# A minibinder for a tapeworm protein, edit by edit

The starting design was a 67-residue minibinder that laid two helices against von Willebrand factor A domain-containing protein 5A from Schistocephalus solidus. All structures and binding outcomes described here were computed, not measured.

Target sequence, possibly a single domain: MDVAGNEETPKDILVSVAELQNLKGFWKLEAKLAALLDCQLDKLISSKPKKPTELEDAVWATALVVAFLKTKFADRRLEWQLMAKKAQAWLAGRLTAESSVDEVINEAAAVLVATSGPMKQKK

Starting design: GREEEEEEEEEKERLAKYIAIQIIKIVRRIREALEEGNEEGRREIKRMIRLLERLAEIYLRDPDEDD

Co-folded model of the target and the binder:
């Protein structure tokens, strides 16, 4: 039902996240993703772990998305859990024995808390 | 050739995104049907669970494996 009186319907954040996911299960560290996470891209980039080995941008972006889903959308877990499952499987294939998927996701969660701003409302 | 491979990859990408979005919508519809609790909703839930299982299988499959 198209109602002419409503110029823009709120877009579901989970749908938007799914639209950016690569078919292999990862996300790119890019401005579109930073906007969805309500973070500045430059701060997400600068927060990327470099020890013991510098993470790939996609590995960091993917950990950030999974952390975002777990922290902001815990009440809707059933809607995103397959998306996160695919992402975590991809992460497991990219990380070395020195890093665990859970550790990288936890670090990403801490970064999201530290860098998240208030929701911006565009007029 | 190379053009055909790129078209196949784009089609796989579109399909994967579509499936991911459908999974979100199906889970949301299941939640709504559970809250309604009527007979039509219960039958719909059974159909949606079967569809969800099939979509999840396709969605989680490695896109680089054809066989």
């Amino acid at each position: 039902m198209d109602v002419a009186g409503n110029e823009e319907t709120p877009k579901d954040i989970l749908v938007s996240v799914a639209e950016l996911q690569n078919l292999k299960g990862f996300w790119k560290l890019e401005a579109k993703l930073a906007a969805l996470l309500d973070c500045q891209l430059d701060k997400l980039i600068s927060s990327k772990p470099k020890k013991p080995t510098e993470l790939e941008d996609a590995v960091w972006a993917t950990a950030l998305v999974v952390a975002f889903l777990k922290t902001k959308f815990a009440d809707r877990r059933l809607e995103w859990q397959l998306m996160a499952k695919k992402a975590q499987a991809w992460l497991a294939g990219r990380l070395t024995a020195e890093s665990s998927v859970d550790e990288v996701i936890n670090e990403a969660a801490a970064v999201l808390v530290a860098t998240s701003g208030p929701m911006k409302q565009k007029k | 050739g190379r053009e055909e491979e790129e078209e196949e990859e784009e089609e796989k990408e579109r399909l994967a995104k579509y499936i991911a979005i459908q999974i979100i919508k199906i889970v949301r519809r299941i939640r709504e049907a559970l809250e309604e609790g009527n007979e039509e909703g219960r039958r719909e839930i059974k159909r949606m669970i079967r569809l969800l299982e099939r979509l999840a299988e396709i969605y989680l499959r490695d896109p680089d494996e054809d066989d």

On the binder's first helix, E13 and A16 rested against target L23, while K17 hydrogen-bonded to the backbone of target E19. Binder I21, I23, I24 and V27 covered a largely nonpolar surface including target L14, V15, L78 and L82. Binder R28 and R31 formed salt bridges with target E79, and R28 also paired with target D12. From the second helix, Y59 and L60 lay along the target helix spanning L82 to K86.

Each candidate was made from, and compared with, the parent sequence, meaning the best design so far.

## 1. E13K and L60A

Together, E13K and L60A sharply reduced predicted binding. Binder E13 had touched target L23, and binder L60 had leaned on target K85 and K86. The candidate could not be placed reliably, and either the charge reversal or the shortened side chain could have been responsible.

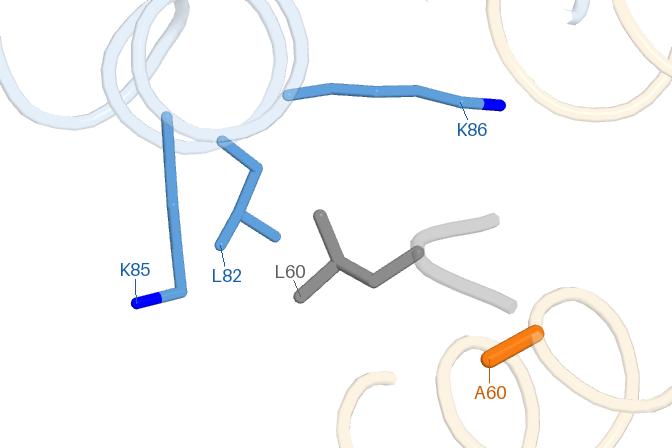
L60A on the parent's pose, with the old side chain gray, the new one orange and target L82, K85 and K86 blue. Here and below, any dashes link polar atoms that lie close in one sampled model; some don't hold up in repeat predictions, and the text doesn't count them.

## 2. A20S and L60H

The candidate with A20S and L60H ranked lower. Binder A20 had only grazed target A18, while L60 had rested on target K85 and K86. No dependable pose emerged to show how either polar replacement fitted.

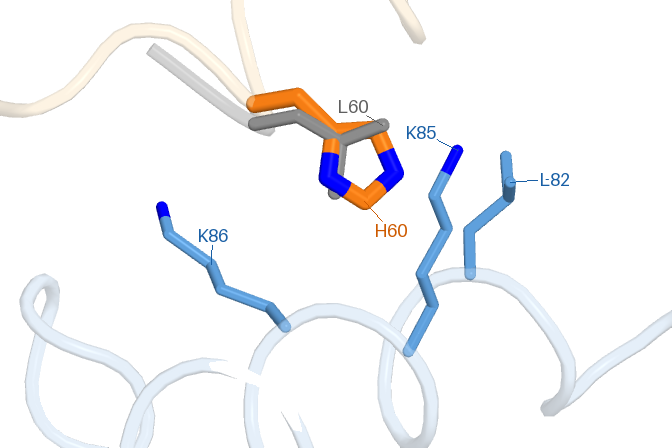
L60H beside target L82, K85 and K86.

## 3. V27N, Y59H and R61P

Combining V27N, Y59H and R61P underperformed in silico and left the pose uncertain. Binder V27 had covered target L78 and E79, and Y59 had nestled against target L82, M83 and K86; R61 had no regular partner. Asparagine and histidine may have offered too little nonpolar surface, though proline could also have constrained the loop.

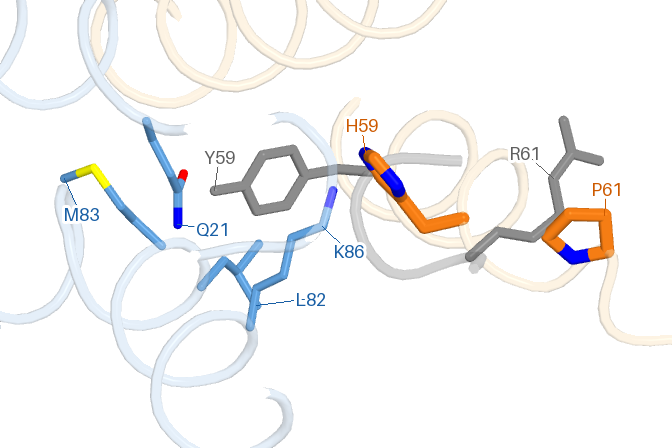
Y59H and R61P on the parent's pose, with target Q21, L82, M83 and K86.

## 4. K17H and Y59W

With K17H and Y59W, the modelled interface deteriorated. Binder H17 hydrogen-bonded to the target backbone at Q21 instead of E19. W59 traded tyrosine's hydrogen bond to target Q21 for one to the backbone of target L82, which binder L60 now touched too. These plausible new contacts did not explain the decline.

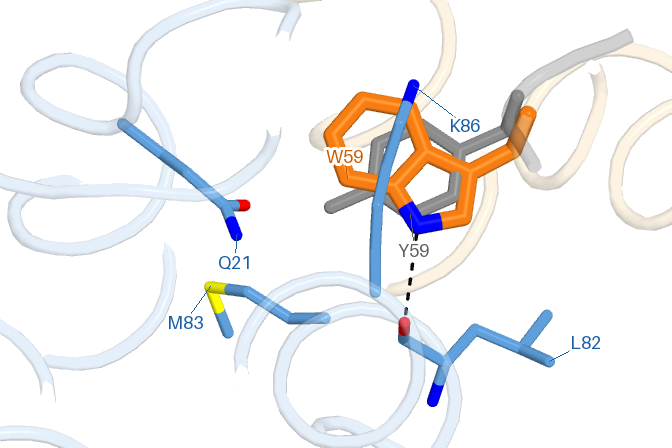
Y59W among target Q21, L82, M83 and K86.

## 5. E13A and A16R

E13A with A16R was predicted to destabilize the complex greatly. Both binder positions had touched target L23, and the candidate had no trustworthy placement. Arginine may have crowded a space suited to a small residue, while alanine at 13 may have fallen short of the target.

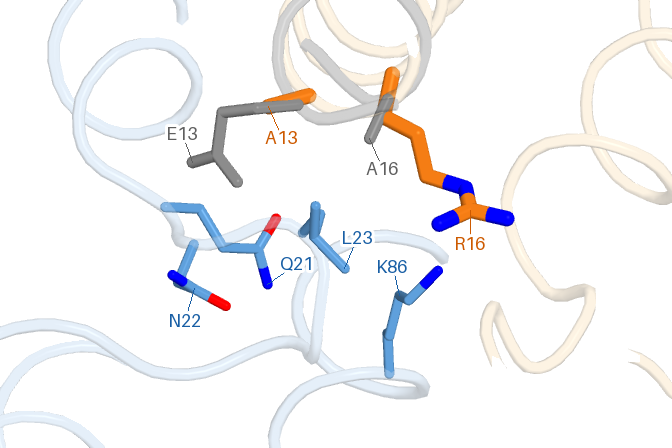
A16R and E13A with target Q21, N22, L23 and K86.

## 6. K12G, R31L and A56V

The edits K12G, R31L and A56V ranked far lower, with no reliable pose. Binder K12 and A56 had merely brushed target L23 and L82, respectively. Leucine could not reproduce R31's salt bridge to target E79, a likely cost, although glycine might also have loosened the first helix.

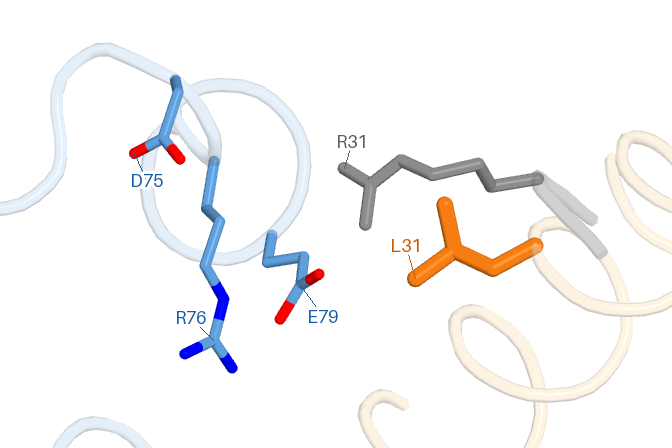
R31L on the parent's pose, near target D75, R76 and E79.

## 7. A16S and E53D

Predicted binding improved with A16S and E53D, and both entered the parent sequence. Binder S16 touched target L23 as alanine had, while position 53 stayed out of steady contact. Serine was apparently small enough to fit, but the contacts did not reveal which edit helped or why.

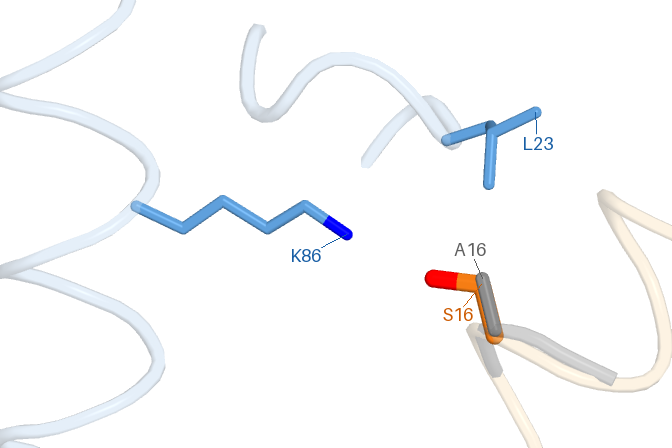
A16S with target L23 and K86.

## 8. L60E and D67E

After L60E and D67E, predicted binding was essentially unchanged, and neither was kept. Binder E60 exchanged leucine's packing against target K85 and K86 for a salt bridge to K85; position 67 remained unengaged. Charge pairing may have roughly repaid the lost packing, since lysine offers both a hydrocarbon stem and a positive tip.

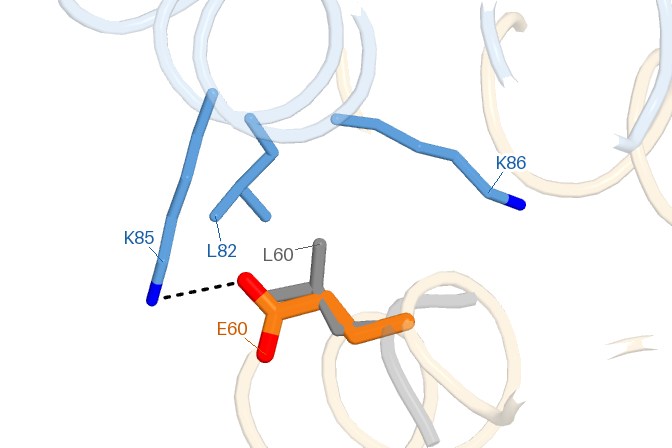
L60E beside target L82, K85 and K86.

## 9. K17E and R29D

The charge reversals K17E and R29D underperformed in silico. Binder E17 still touched target E19 but lost the hydrogen bond to its backbone, while position 29 had no lasting contact before or after. Placing one glutamate against another probably added repulsion.

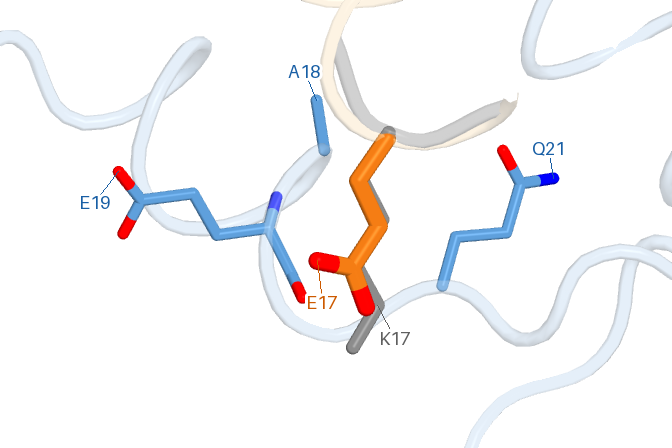
K17E near target A18, E19 and Q21.

## 10. I23E, I24R and E65R

Predicted binding fell steeply with I23E, I24R and E65R, and the pose became uncertain. Binder I23 had met target L82, and I24 had sat against target L14, V15 and E79; E65 had no steady partner. Burying charges against nonpolar residues strips away their water, which probably contributed.

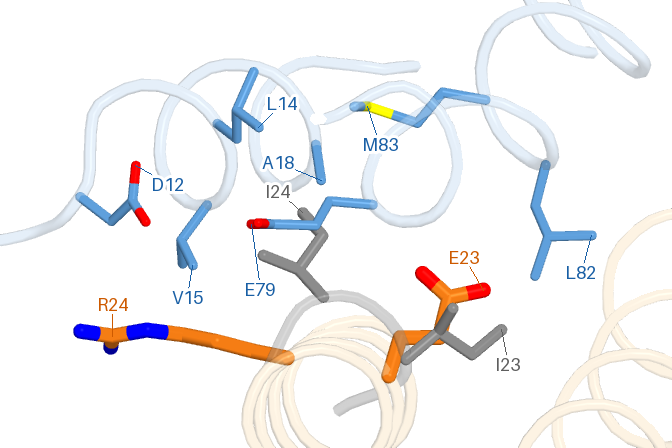
I24R and I23E with target L14, V15, E79 and L82.

## 11. K17Q, I24N and E65V

The candidate carrying K17Q, I24N and E65V ranked much lower and could not be positioned with confidence. Even uncharged asparagine may have been too polar for target L14 and V15. However, the lysine that bonded to target E19 was also replaced, as was the unengaged binder E65.

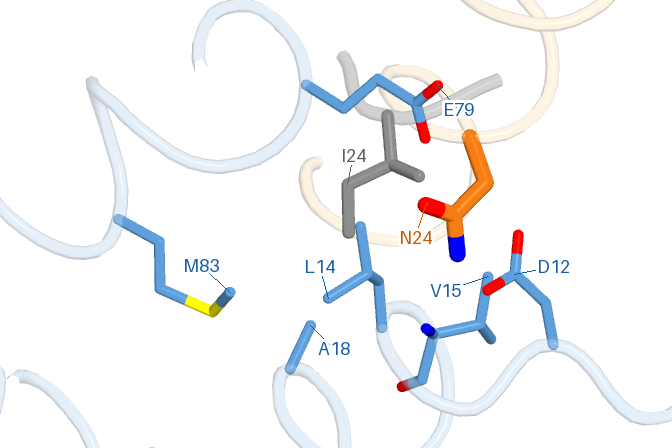
I24N on the parent's pose, facing target L14, V15 and E79.

## 12. E13W, I21R and I24F

E13W, I21R and I24F were together predicted to destabilize the complex severely. Binder E13 had hydrogen-bonded to the backbone of target L23, and both isoleucines had contacted target V15. Every replacement was bulkier, so crowding was plausible, but there was no dependable pose to confirm it.

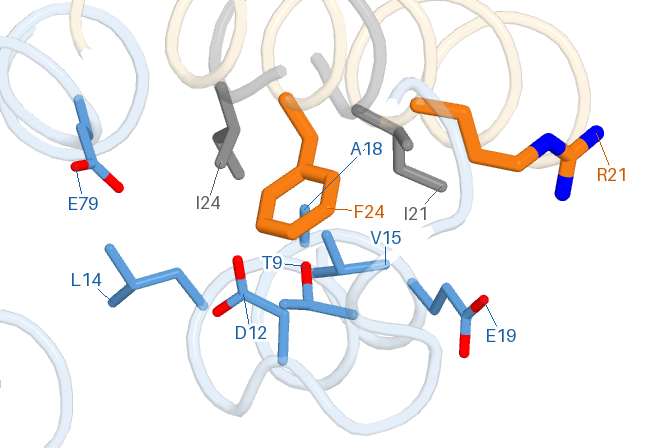
I24F and I21R on the parent's pose, with target L14, V15, E19 and E79.

## 13. E13T and I24K

Pairing E13T with I24K greatly reduced predicted binding and left the placement unresolved. Threonine may have been too short to reach the backbone of target L23, and lysine introduced charge where isoleucine had met target L14 and V15.

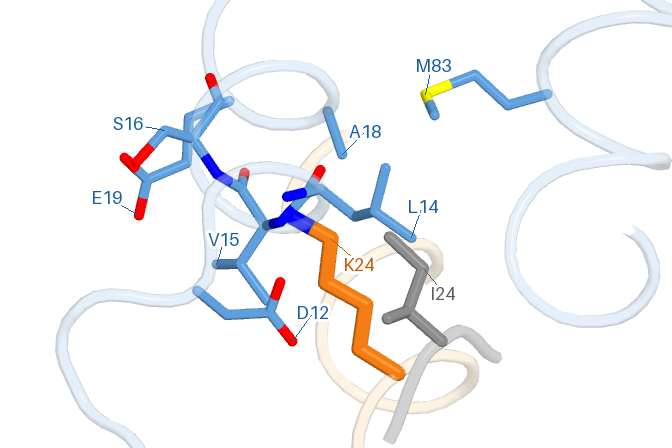
I24K on the parent's pose, near target D12, L14 and V15.

## 14. E13L and K25L

The modelled interface deteriorated with E13L and K25L. Binder L13 kept the packing against target N22 and L23, but its side chain could not hydrogen-bond to the L23 backbone. L25 found no steady partner, although binder R28 gained packing against target E79. The missing hydrogen bond seemed the likeliest cost.

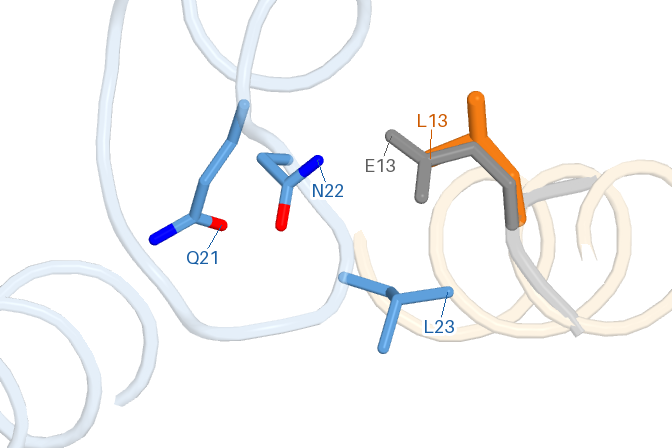
E13L beside target Q21, N22 and L23.

## 15. E8R and K25F

E8R with K25F outperformed the parent sequence in silico, and both were carried forward. Binder F25 reached target V15, which neither lysine nor leucine had steadily done, and binder R28 again gained packing against target E79. Position 8 stayed out of contact. The ring plausibly extended the nonpolar interface, though its effect was not isolated.

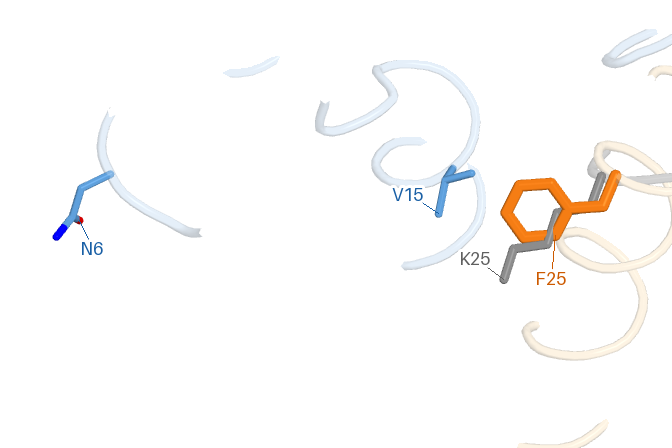
K25F with target N6 and V15.

## 16. S16A and R28K

With S16A and R28K, the candidate ranked far lower. Binder A16 still touched target L23. K28 retained the salt bridge to target D12 but lost the one to target E79, suggesting that arginine's broad charged head spanned the acids better. Reverting serine may also have mattered.

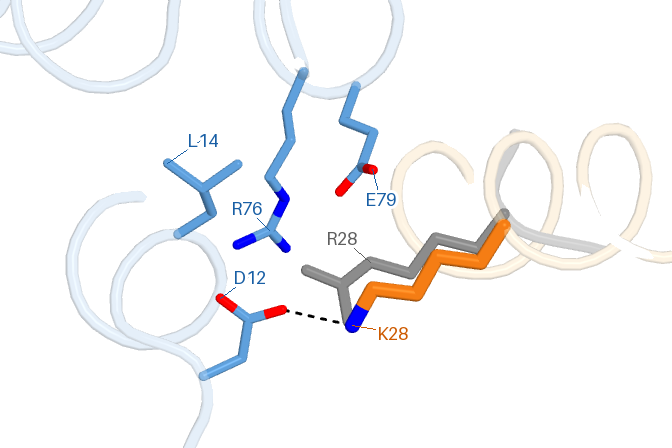
R28K among target D12, L14, R76 and E79.

## 17. K12M and Y59F

Predicted binding was much reduced by K12M and Y59F. In the parent sequence, binder K12 now rested on target L23, and Y59 hydrogen-bonded to target Q21. Phenylalanine lacked the hydroxyl for that bond, but no reliable pose emerged and neither edit could be singled out.

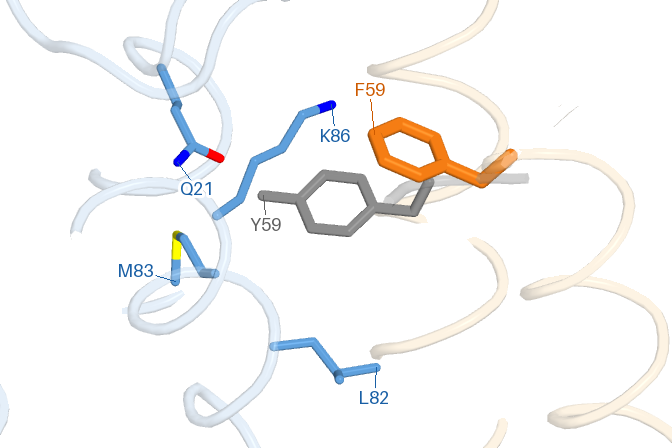
Y59F on the parent's pose, with target Q21, L82, M83 and K86.

## 18. Y59F and L60V

Y59F with L60V underperformed in silico. Binder F59 preserved the ring's packing against target L82, M83 and K86 but lost the bond to target Q21. V60 no longer held contact with target K85 and K86, probably because valine was too short.

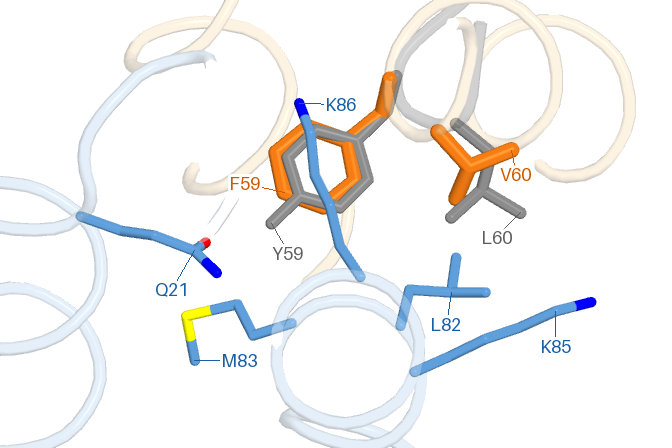
Y59F and L60V with target Q21, L82, M83, K85 and K86.

## 19. A33L, R47A and Y59F

The combination of A33L, R47A and Y59F was predicted to stabilize the complex, and all were kept. Binder F59 again lost the bond to target Q21 while retaining its packing and its backbone hydrogen bond to target K86. Positions 33 and 47 had no steady target contact before or after, so the contacts left the gain unexplained. The hydroxyl was evidently dispensable in this setting.

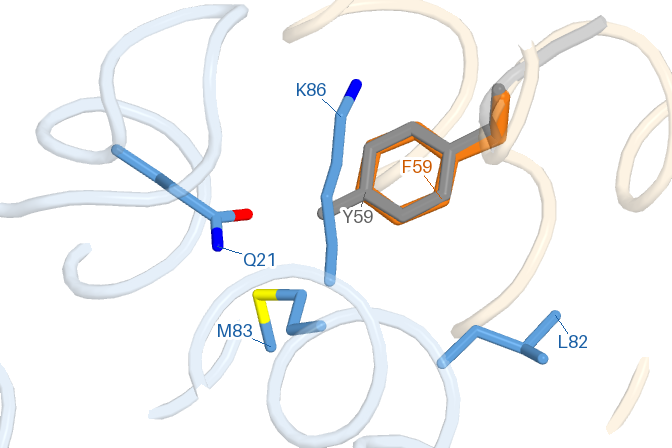
Y59F among target Q21, L82, M83 and K86.

## What the predictions favored

Candidate 19 was the best overall, carrying E8R, A16S, K25F, A33L, R47A, E53D and Y59F. It ranked far higher than the starting design, and its interface was predicted with confidence.

Final design: GREEEEEREEEKERLSKYIAIQIIFIVRRIRELLEEGNEEGRREIKAMIRLLDRLAEIFLRDPDEDD

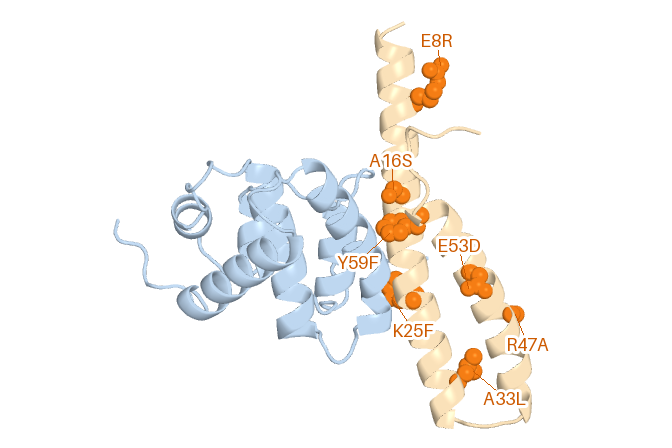
The final complex, with the target pale blue, the binder pale orange and side chains that differ from the start as orange spheres.

Because edits always came in groups, preferences at single positions remained inferences. The predictions favored a nonpolar center, with binder I21, I23, I24, F25 and V27 covering target L14, V15, L78 and L82. Around it, they favored arginines at binder 28 and 31 for the acidic patch of target D12 and E79, hydrogen bonds from binder E13 and K17 to the target backbone, and a small residue such as serine at binder 16.

On the second helix, they favored phenylalanine or tyrosine at 59, and a side chain at 60 able to engage target K85, either leucine or glutamate. The changes to avoid, by these predictions, were charged or polar residues in the nonpolar center, especially at binder 24, extra bulk at 16 or 24, an acid facing target E19, and replacement of the arginines that reached target E79.